# Exploring a nanobody interface, swap by swap

The target is a bacterial plasmid stabilization protein.

Target sequence: MHRLLLGPRAQRDLNRLRGKTWARVKEALAALAQTPRPSGCVKLATGAWRIRVGDIRVLYDVDDKARTIEVLRVKHRRESYRRL

Starting nanobody, numbered sequentially rather than by an antibody scheme: EVQLVESGGGLVQPGGSLRLSCAASGFIFELYSMSWVRQAPGKGLEWVATITSFRGTIYYVDSVKGRFTISRDNAKKSLYLQMNSLRAEDTAVYYCARDRYLFRDGPPTGEPDHRGQGTLVTVSS

Structure prediction before any mutation:
């Protein structure tokens, strides 16, 4: 089981979520701790990973040696990613 | 800003009870595992109890099992510690602590990323 932490941008991103979207994202984050690369995950050119939760995209890093996941961003799929 | 404010400490006789509270703000409380830690005079920080964020799994240090009960109220952003059958060795400053990690199995193995100012519990005749 990987330990999961939030980066500073991800903390702010998550604070904006409400209702069913919030509940679904929370469940998806818990599932990442068990399965860091779930079905439908995508490896990005930067080496980071991405999953989708409805219209929300969750960007994260995985360190298998340390057994940690750092959530980088939690953004609507149509929001800008220019300065990740 | 992350803020944790403990209350409910005081002077109590051996065998007595106290209920500690911790009010949290500045972060998404329900995502974090929360702990009580304590520091007796002249000693290091000792982990006491943890309640995890999403399953509500509870862990205690052996010395308090059966006497202390940790709980949380995510709607009120509050953490609690009911302490019964208090003993002199329970005398300490008690801190509400947020784990660095959202998900973990078992008690924390390192320093928490945030703690409050603490509330003093004195168990004495």
């Amino acid at each position: 089981m990987h330990r999961l932490l939030l980066g500073p941008r991800a903390q702010r991103d998550l604070n904006r979520l409400r209702g069913k979207t919030w509940a679904r994202v929370k469940e998806a984050l818990a599932a990442l701790a068990q399965t860091p690369r779930p079905s439908g995950c995508v490896k990005l050119a930067t080496g980071a990973w991405r999953i989708r939760v409805g219209d929300i995209r969750v960007l994260y890093d995985v360190d298998d040696k340390a057994r940690t996941i750092e959530v980088l961003r939690v953004k609507h799929r149509r929001e800008s990613y220019r300065r990740l | 800003e992350v803020q944790l404010v403990e209350s409910g400490g005081g002077l109590v006789q051996p065998g007595g009870s106290l209920r500690l509270s911790c009010a949290a703000s500045g972060f998404i409380f329900e995502l974090y595992s929360m702990s009580w830690v304590r520091q007796a005079p002249g000693k290091g920080l000792e982990w006491v109890a943890t309640i995890t964020s999403f399953r509500g799994t509870i862990y205690y240090v052996d010395s308090v099992k059966g006497r202390f009960t940790i709980s949380r109220d995510n709607a009120k952003k509050s953490l609690y510690l009911q302490m019964n059958s208090l003993r002199a060795e329970d005398t300490a400053v008690y801190y509400c602590a947020r784990d660095r990690y959202l998900f973990r199995d078992g008690p924390p193995t390192g320093e928490p990323d945030h703690r409050g100012q603490g509330t003093l519990v004195t168990v004495s005749s």

Every structure and outcome here is a computed prediction, not a laboratory measurement.

## 1. Glu30 to Ile

The binder's Glu30, in CDR1, forms a salt bridge with target Lys26 and both touches and hydrogen-bonds to target Trp22. Does swapping it for Ile enhance binding?

No, predicted binding is greatly diminished. No reliable pose emerges, probably because a hydrocarbon side chain can make neither polar interaction.

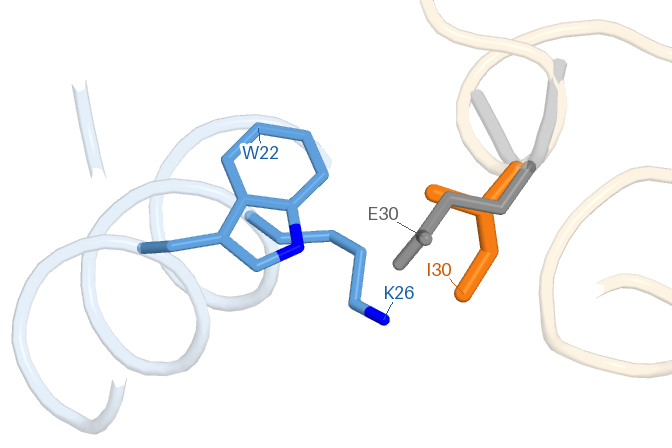
Glu30 to Ile, overlaid on the earlier pose, with the old side chain gray, the new one orange and target Trp22 and Lys26 blue. Throughout, dashed lines are the polar contacts of just the one model drawn; a bond that most other predictions lack is treated as absent in the text.

## 2. Phe103 to Met

In CDR3, the binder's Phe103 lies against target Met1, Leu4, Leu29, Ala30 and Ala33. Is Met here a keep, a cut or a toss-up?

A toss-up: predicted binding is flat, so Phe stays. Met reaches only Leu29 and Ala30, suggesting that covering those helix residues does much of the job.

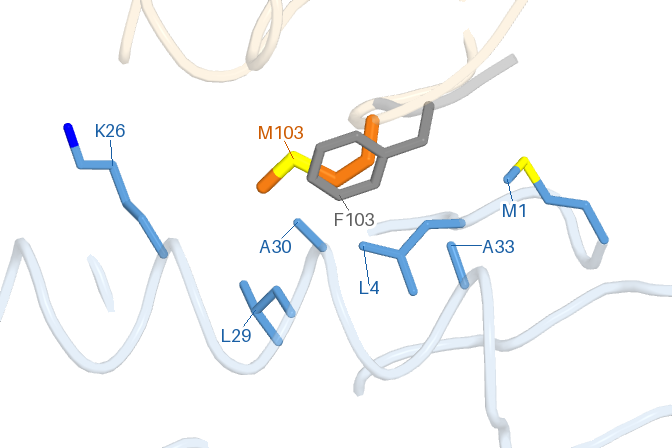
Phe103 to Met, with target Leu4, Leu29 and Ala30.

## 3. Glu30 to Tyr

This step replaces the binder's Glu30, partner to target Trp22 and Lys26, with Tyr. Is affinity likely to rise or fall?

It is predicted to fall, and the pose becomes uncertain. Tyr can hydrogen-bond but, like Ile, is uncharged, which points to the salt bridge as important.

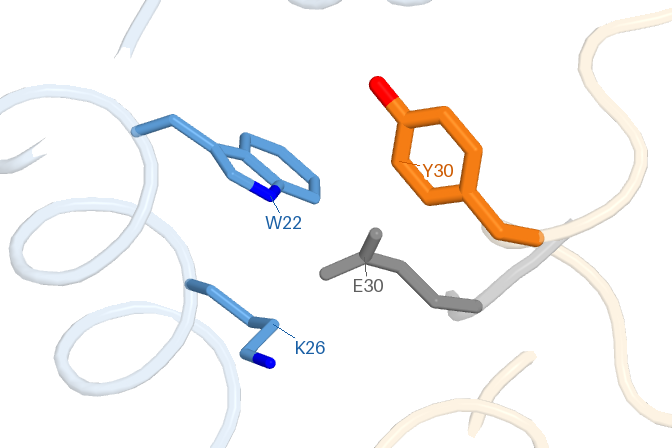
Glu30 to Tyr, beside target Trp22 and Lys26.

## 4. Phe103 to Arg

The binder's Phe103 covers a nonpolar patch around target Leu4, Leu29 and Ala30. What does Arg do to the interaction?

It loosens the modelled interaction, leaving no dependable pose. Burying a charge on this greasy surface is probably costly.

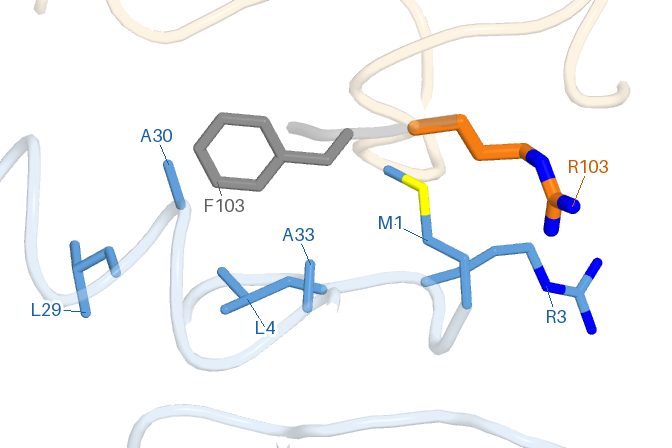
Phe103 to Arg, overlaid on the earlier pose near target Leu4, Leu29 and Ala30.

## 5. Ile28 to Asn

Ile28, in the binder's CDR1, rests on target Leu14 and Trp22. With Asn there, does the binder hold on as well?

Yes, about as well in the prediction, and Ile stays. Asn hydrogen-bonds to target Asn15, which may offset the lost packing.

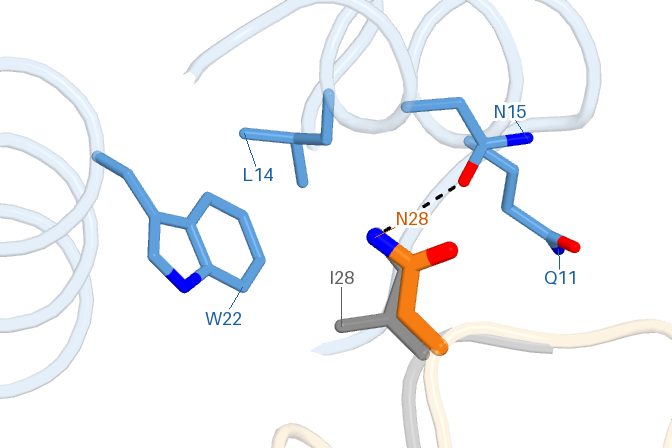
Ile28 to Asn, with target Leu14, Asn15 and Trp22.

## 6. Phe54 to Leu

The binder's Phe54, in CDR2, leans on target Ala30. Would binding be better or worse with Leu?

Better, by prediction, making this the best design so far. Leu only grazes Ala30, and binder Phe103 loses touch with target Ala33, so the contacts don't explain the gain.

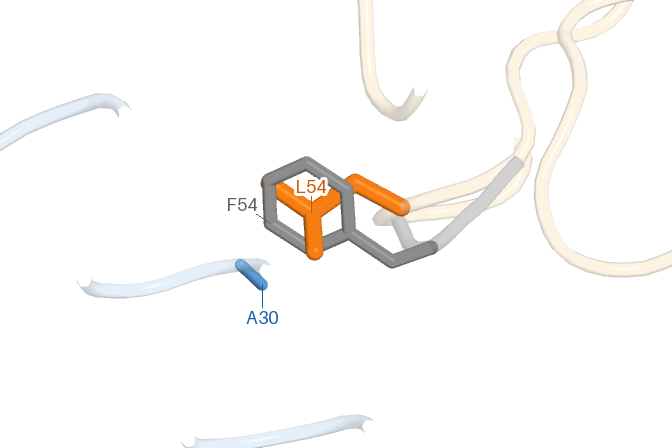
Phe54 to Leu, near target Ala30.

## 7. Leu102 to Ile

Leu102, in the binder's CDR3, contacts target strand residues Leu4 and Leu6, and its backbone hydrogen-bonds to that of Leu4. Does Ile enhance binding?

Yes, predicted binding is enhanced, and the swap carries forward. Ile keeps the same contacts, while binder Phe103 loses target Leu4. Perhaps beta-branched Ile favors the extended backbone that strand pairing needs.

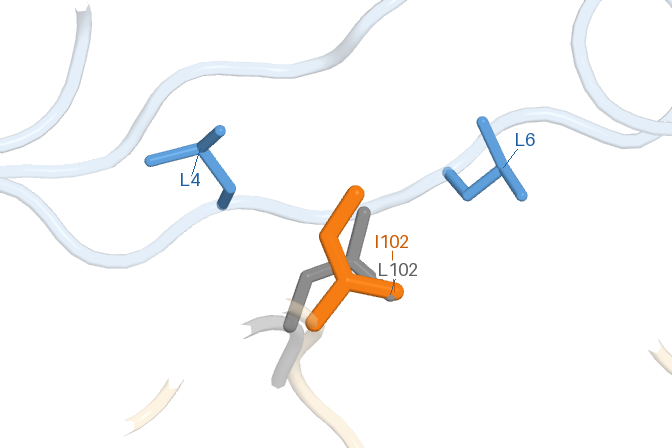
Leu102 to Ile, against target Leu4 and Leu6.

## 8. Tyr101 to Gly

In the best design so far, CDR3's Tyr101 spans target Arg3, Leu4 and Leu5. Is a swap to Gly one to keep, cut or shrug at?

Cut: predicted binding worsens sharply, with no trustworthy pose. Gly removes the ring and adds flexibility, both likely to unsettle the loop.

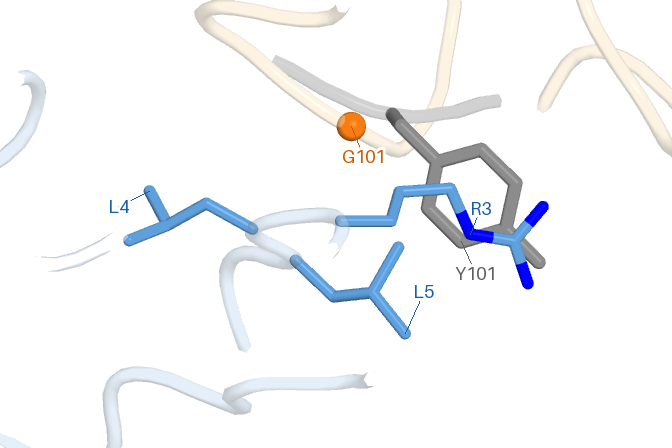
Tyr101 to Gly, with target Arg3, Leu4 and Leu5.

## 9. Gly26 to Asn

The binder's Gly26, in CDR1, just brushes target Gln11. Is the Asn variant likely to gain or lose affinity?

Neither: predicted affinity holds, and Gly stays. Asn also only skims Gln11, suggesting a position on the interface's fringe.

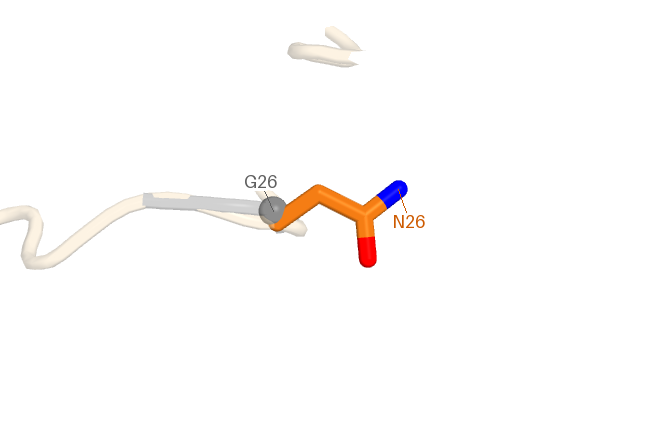
Gly26 to Asn, with no target residue near enough to show.

## 10. Tyr101 to Asn

The binder's Tyr101 lies along the target strand from Arg3 to Leu5. What does Asn do to the interaction?

It greatly loosens the predicted interaction. Asn touches only Arg3, and seems too small and polar to cover the two leucines.

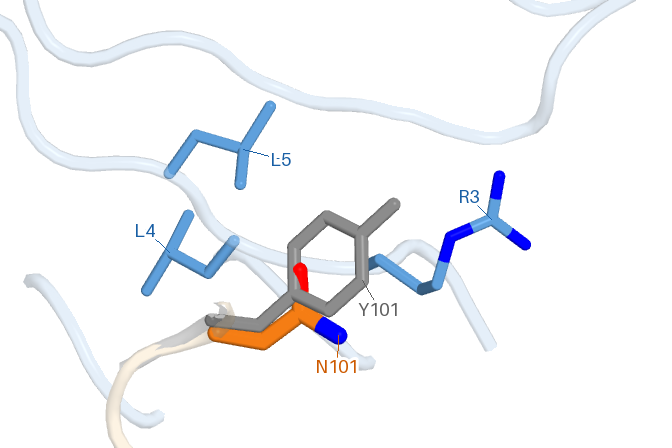
Tyr101 to Asn, alongside target Arg3, Leu4 and Leu5.

## 11. Ile102 to Met

The binder's Ile102 pairs backbones with target Leu4 and nestles against Leu4 and Leu6. Does Met hold on as well?

Yes, about as well in the model, so Ile remains. Those contacts persist, while binder Phe103 regains target Leu4 and binder Arg100 loses target Leu5. Met is unbranched, so branching alone cannot explain Ile's advantage over Leu.

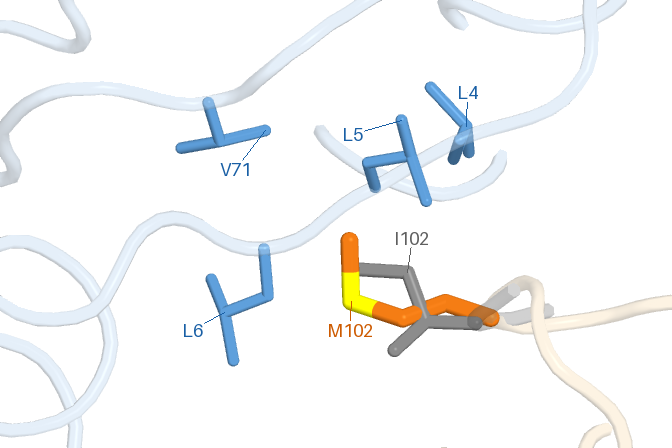
Ile102 to Met, with target Leu4, Leu5 and Leu6.

## 12. Tyr32 to Gly

Tyr32, in the binder's CDR1, makes only glancing contact with target Leu6 and Gln11. Would Gly bind better or worse?

Far worse, the prediction says. Gly makes no lasting contact, and binder Arg100 and Phe103 lose target Leu5 and Lys26, respectively. Binder Leu54 settles against target Lys26 and Ala30, and binder Glu30 recovers its lapsed hydrogen bond to target Trp22. This reshuffling suggests that the ring braces the binding loops.

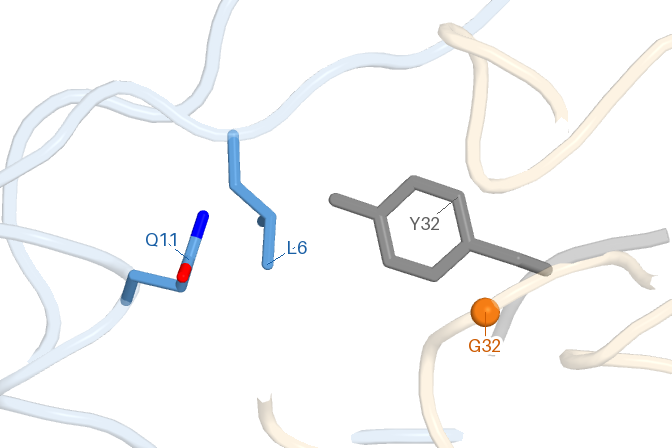
Tyr32 to Gly, near target Leu6 and Gln11.

## 13. Tyr101 to Pro

Here Pro replaces the binder's Tyr101, which covers target Arg3, Leu4 and Leu5. Is binding enhanced?

No, computed binding is severely diminished, and no convincing pose forms. Pro lacks the broad aromatic surface and may distort the backbone where neighboring Ile102 pairs with the target.

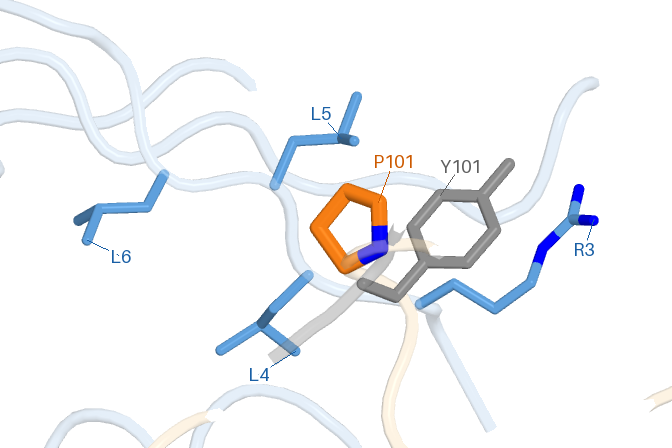
Tyr101 to Pro, overlaid on the earlier pose beside target Arg3 through Leu6.

## 14. Leu31 to Tyr

The binder's Leu31, in CDR1, sits against target Trp22 and Lys26. What's the call on Tyr: keep, cut or indifferent?

Cut, as predicted binding worsens greatly. Tyr keeps both contacts and adds target Leu6 and Leu14, but its bulk may crowd the site. Touching more need not mean fitting better.

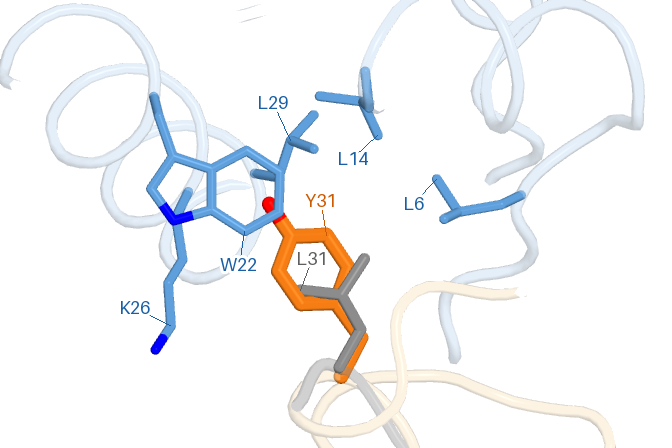
Leu31 to Tyr, among target Leu6, Leu14, Trp22 and Lys26.

## 15. Phe103 to Leu

The binder's Phe103 now touches target Lys26, Leu29 and Ala30. Is a Leu variant likely to gain or lose affinity?

It is predicted to gain, and the swap is kept. Leu contacts target Leu4, Leu29 and Ala30, and binder Glu30 regains its hydrogen bond to target Trp22. A compact hydrophobe may let both loops seat more comfortably.

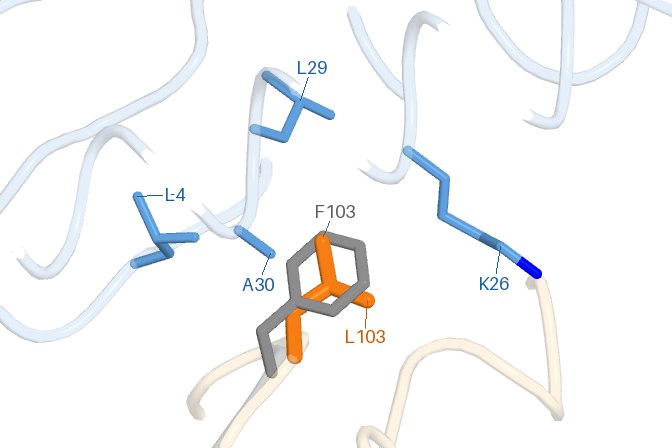
Phe103 to Leu, with target Leu4, Lys26, Leu29 and Ala30.

## 16. Ile28 to Tyr

In the best design so far, Ile28 meets target Gln11, Leu14, Asn15 and Trp22. What does Tyr do to the interaction?

It loosens the modelled interaction drastically. Tyr retains only Leu14 and Trp22, and binder Glu30 loses its hydrogen bond to Trp22. Since the smaller Asn is tolerated in step 5, bulk is the likely problem.

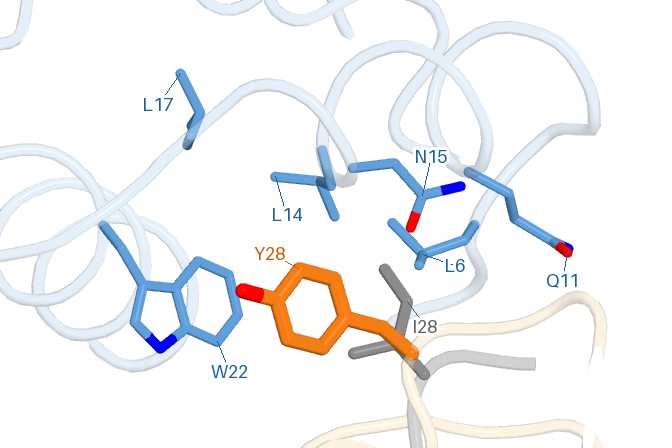
Ile28 to Tyr, with target Gln11, Leu14, Asn15 and Trp22.

## What this target wants

The best design overall combines Phe54 to Leu, Leu102 to Ile and Phe103 to Leu, and is predicted to bind far better than the start.

Final sequence: EVQLVESGGGLVQPGGSLRLSCAASGFIFELYSMSWVRQAPGKGLEWVATITSLRGTIYYVDSVKGRFTISRDNAKKSLYLQMNSLRAEDTAVYYCARDRYILRDGPPTGEPDHRGQGTLVTVSS

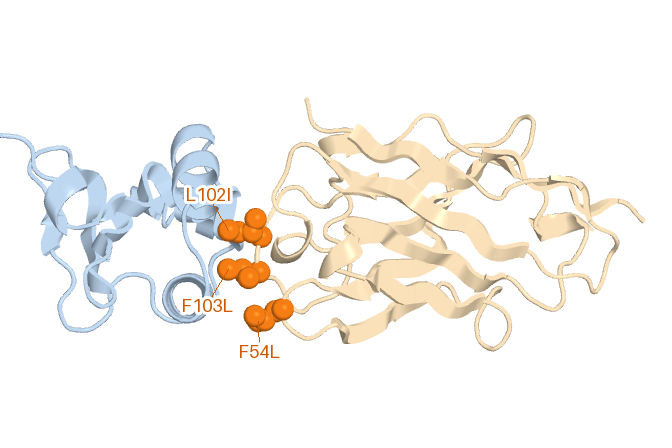
The final complex, with the target pale blue, the binder pale orange and the changed side chains as orange spheres.

In the binder's CDR3, the predictions favor Tyr101 lying across target Arg3 to Leu5, and Ile or Met at 102, pairing backbones with target Leu4 and touching Leu6. Binder position 103 suits a nonpolar side chain against target Leu29 and Ala30, with Leu the best tried.

In CDR1, they favor negatively charged Glu30 and medium-sized Leu31 beside target Trp22 and Lys26, plus a modest side chain, Ile or Asn, at 28. The binder's Tyr32 and CDR2's Leu54 are also preferred, despite little direct contact.

On the binder, the predictions argue against removing the charge at 30, adding one at 103, putting bulky Tyr at 28 or 31, or giving up the aromatic rings at 32 and 101.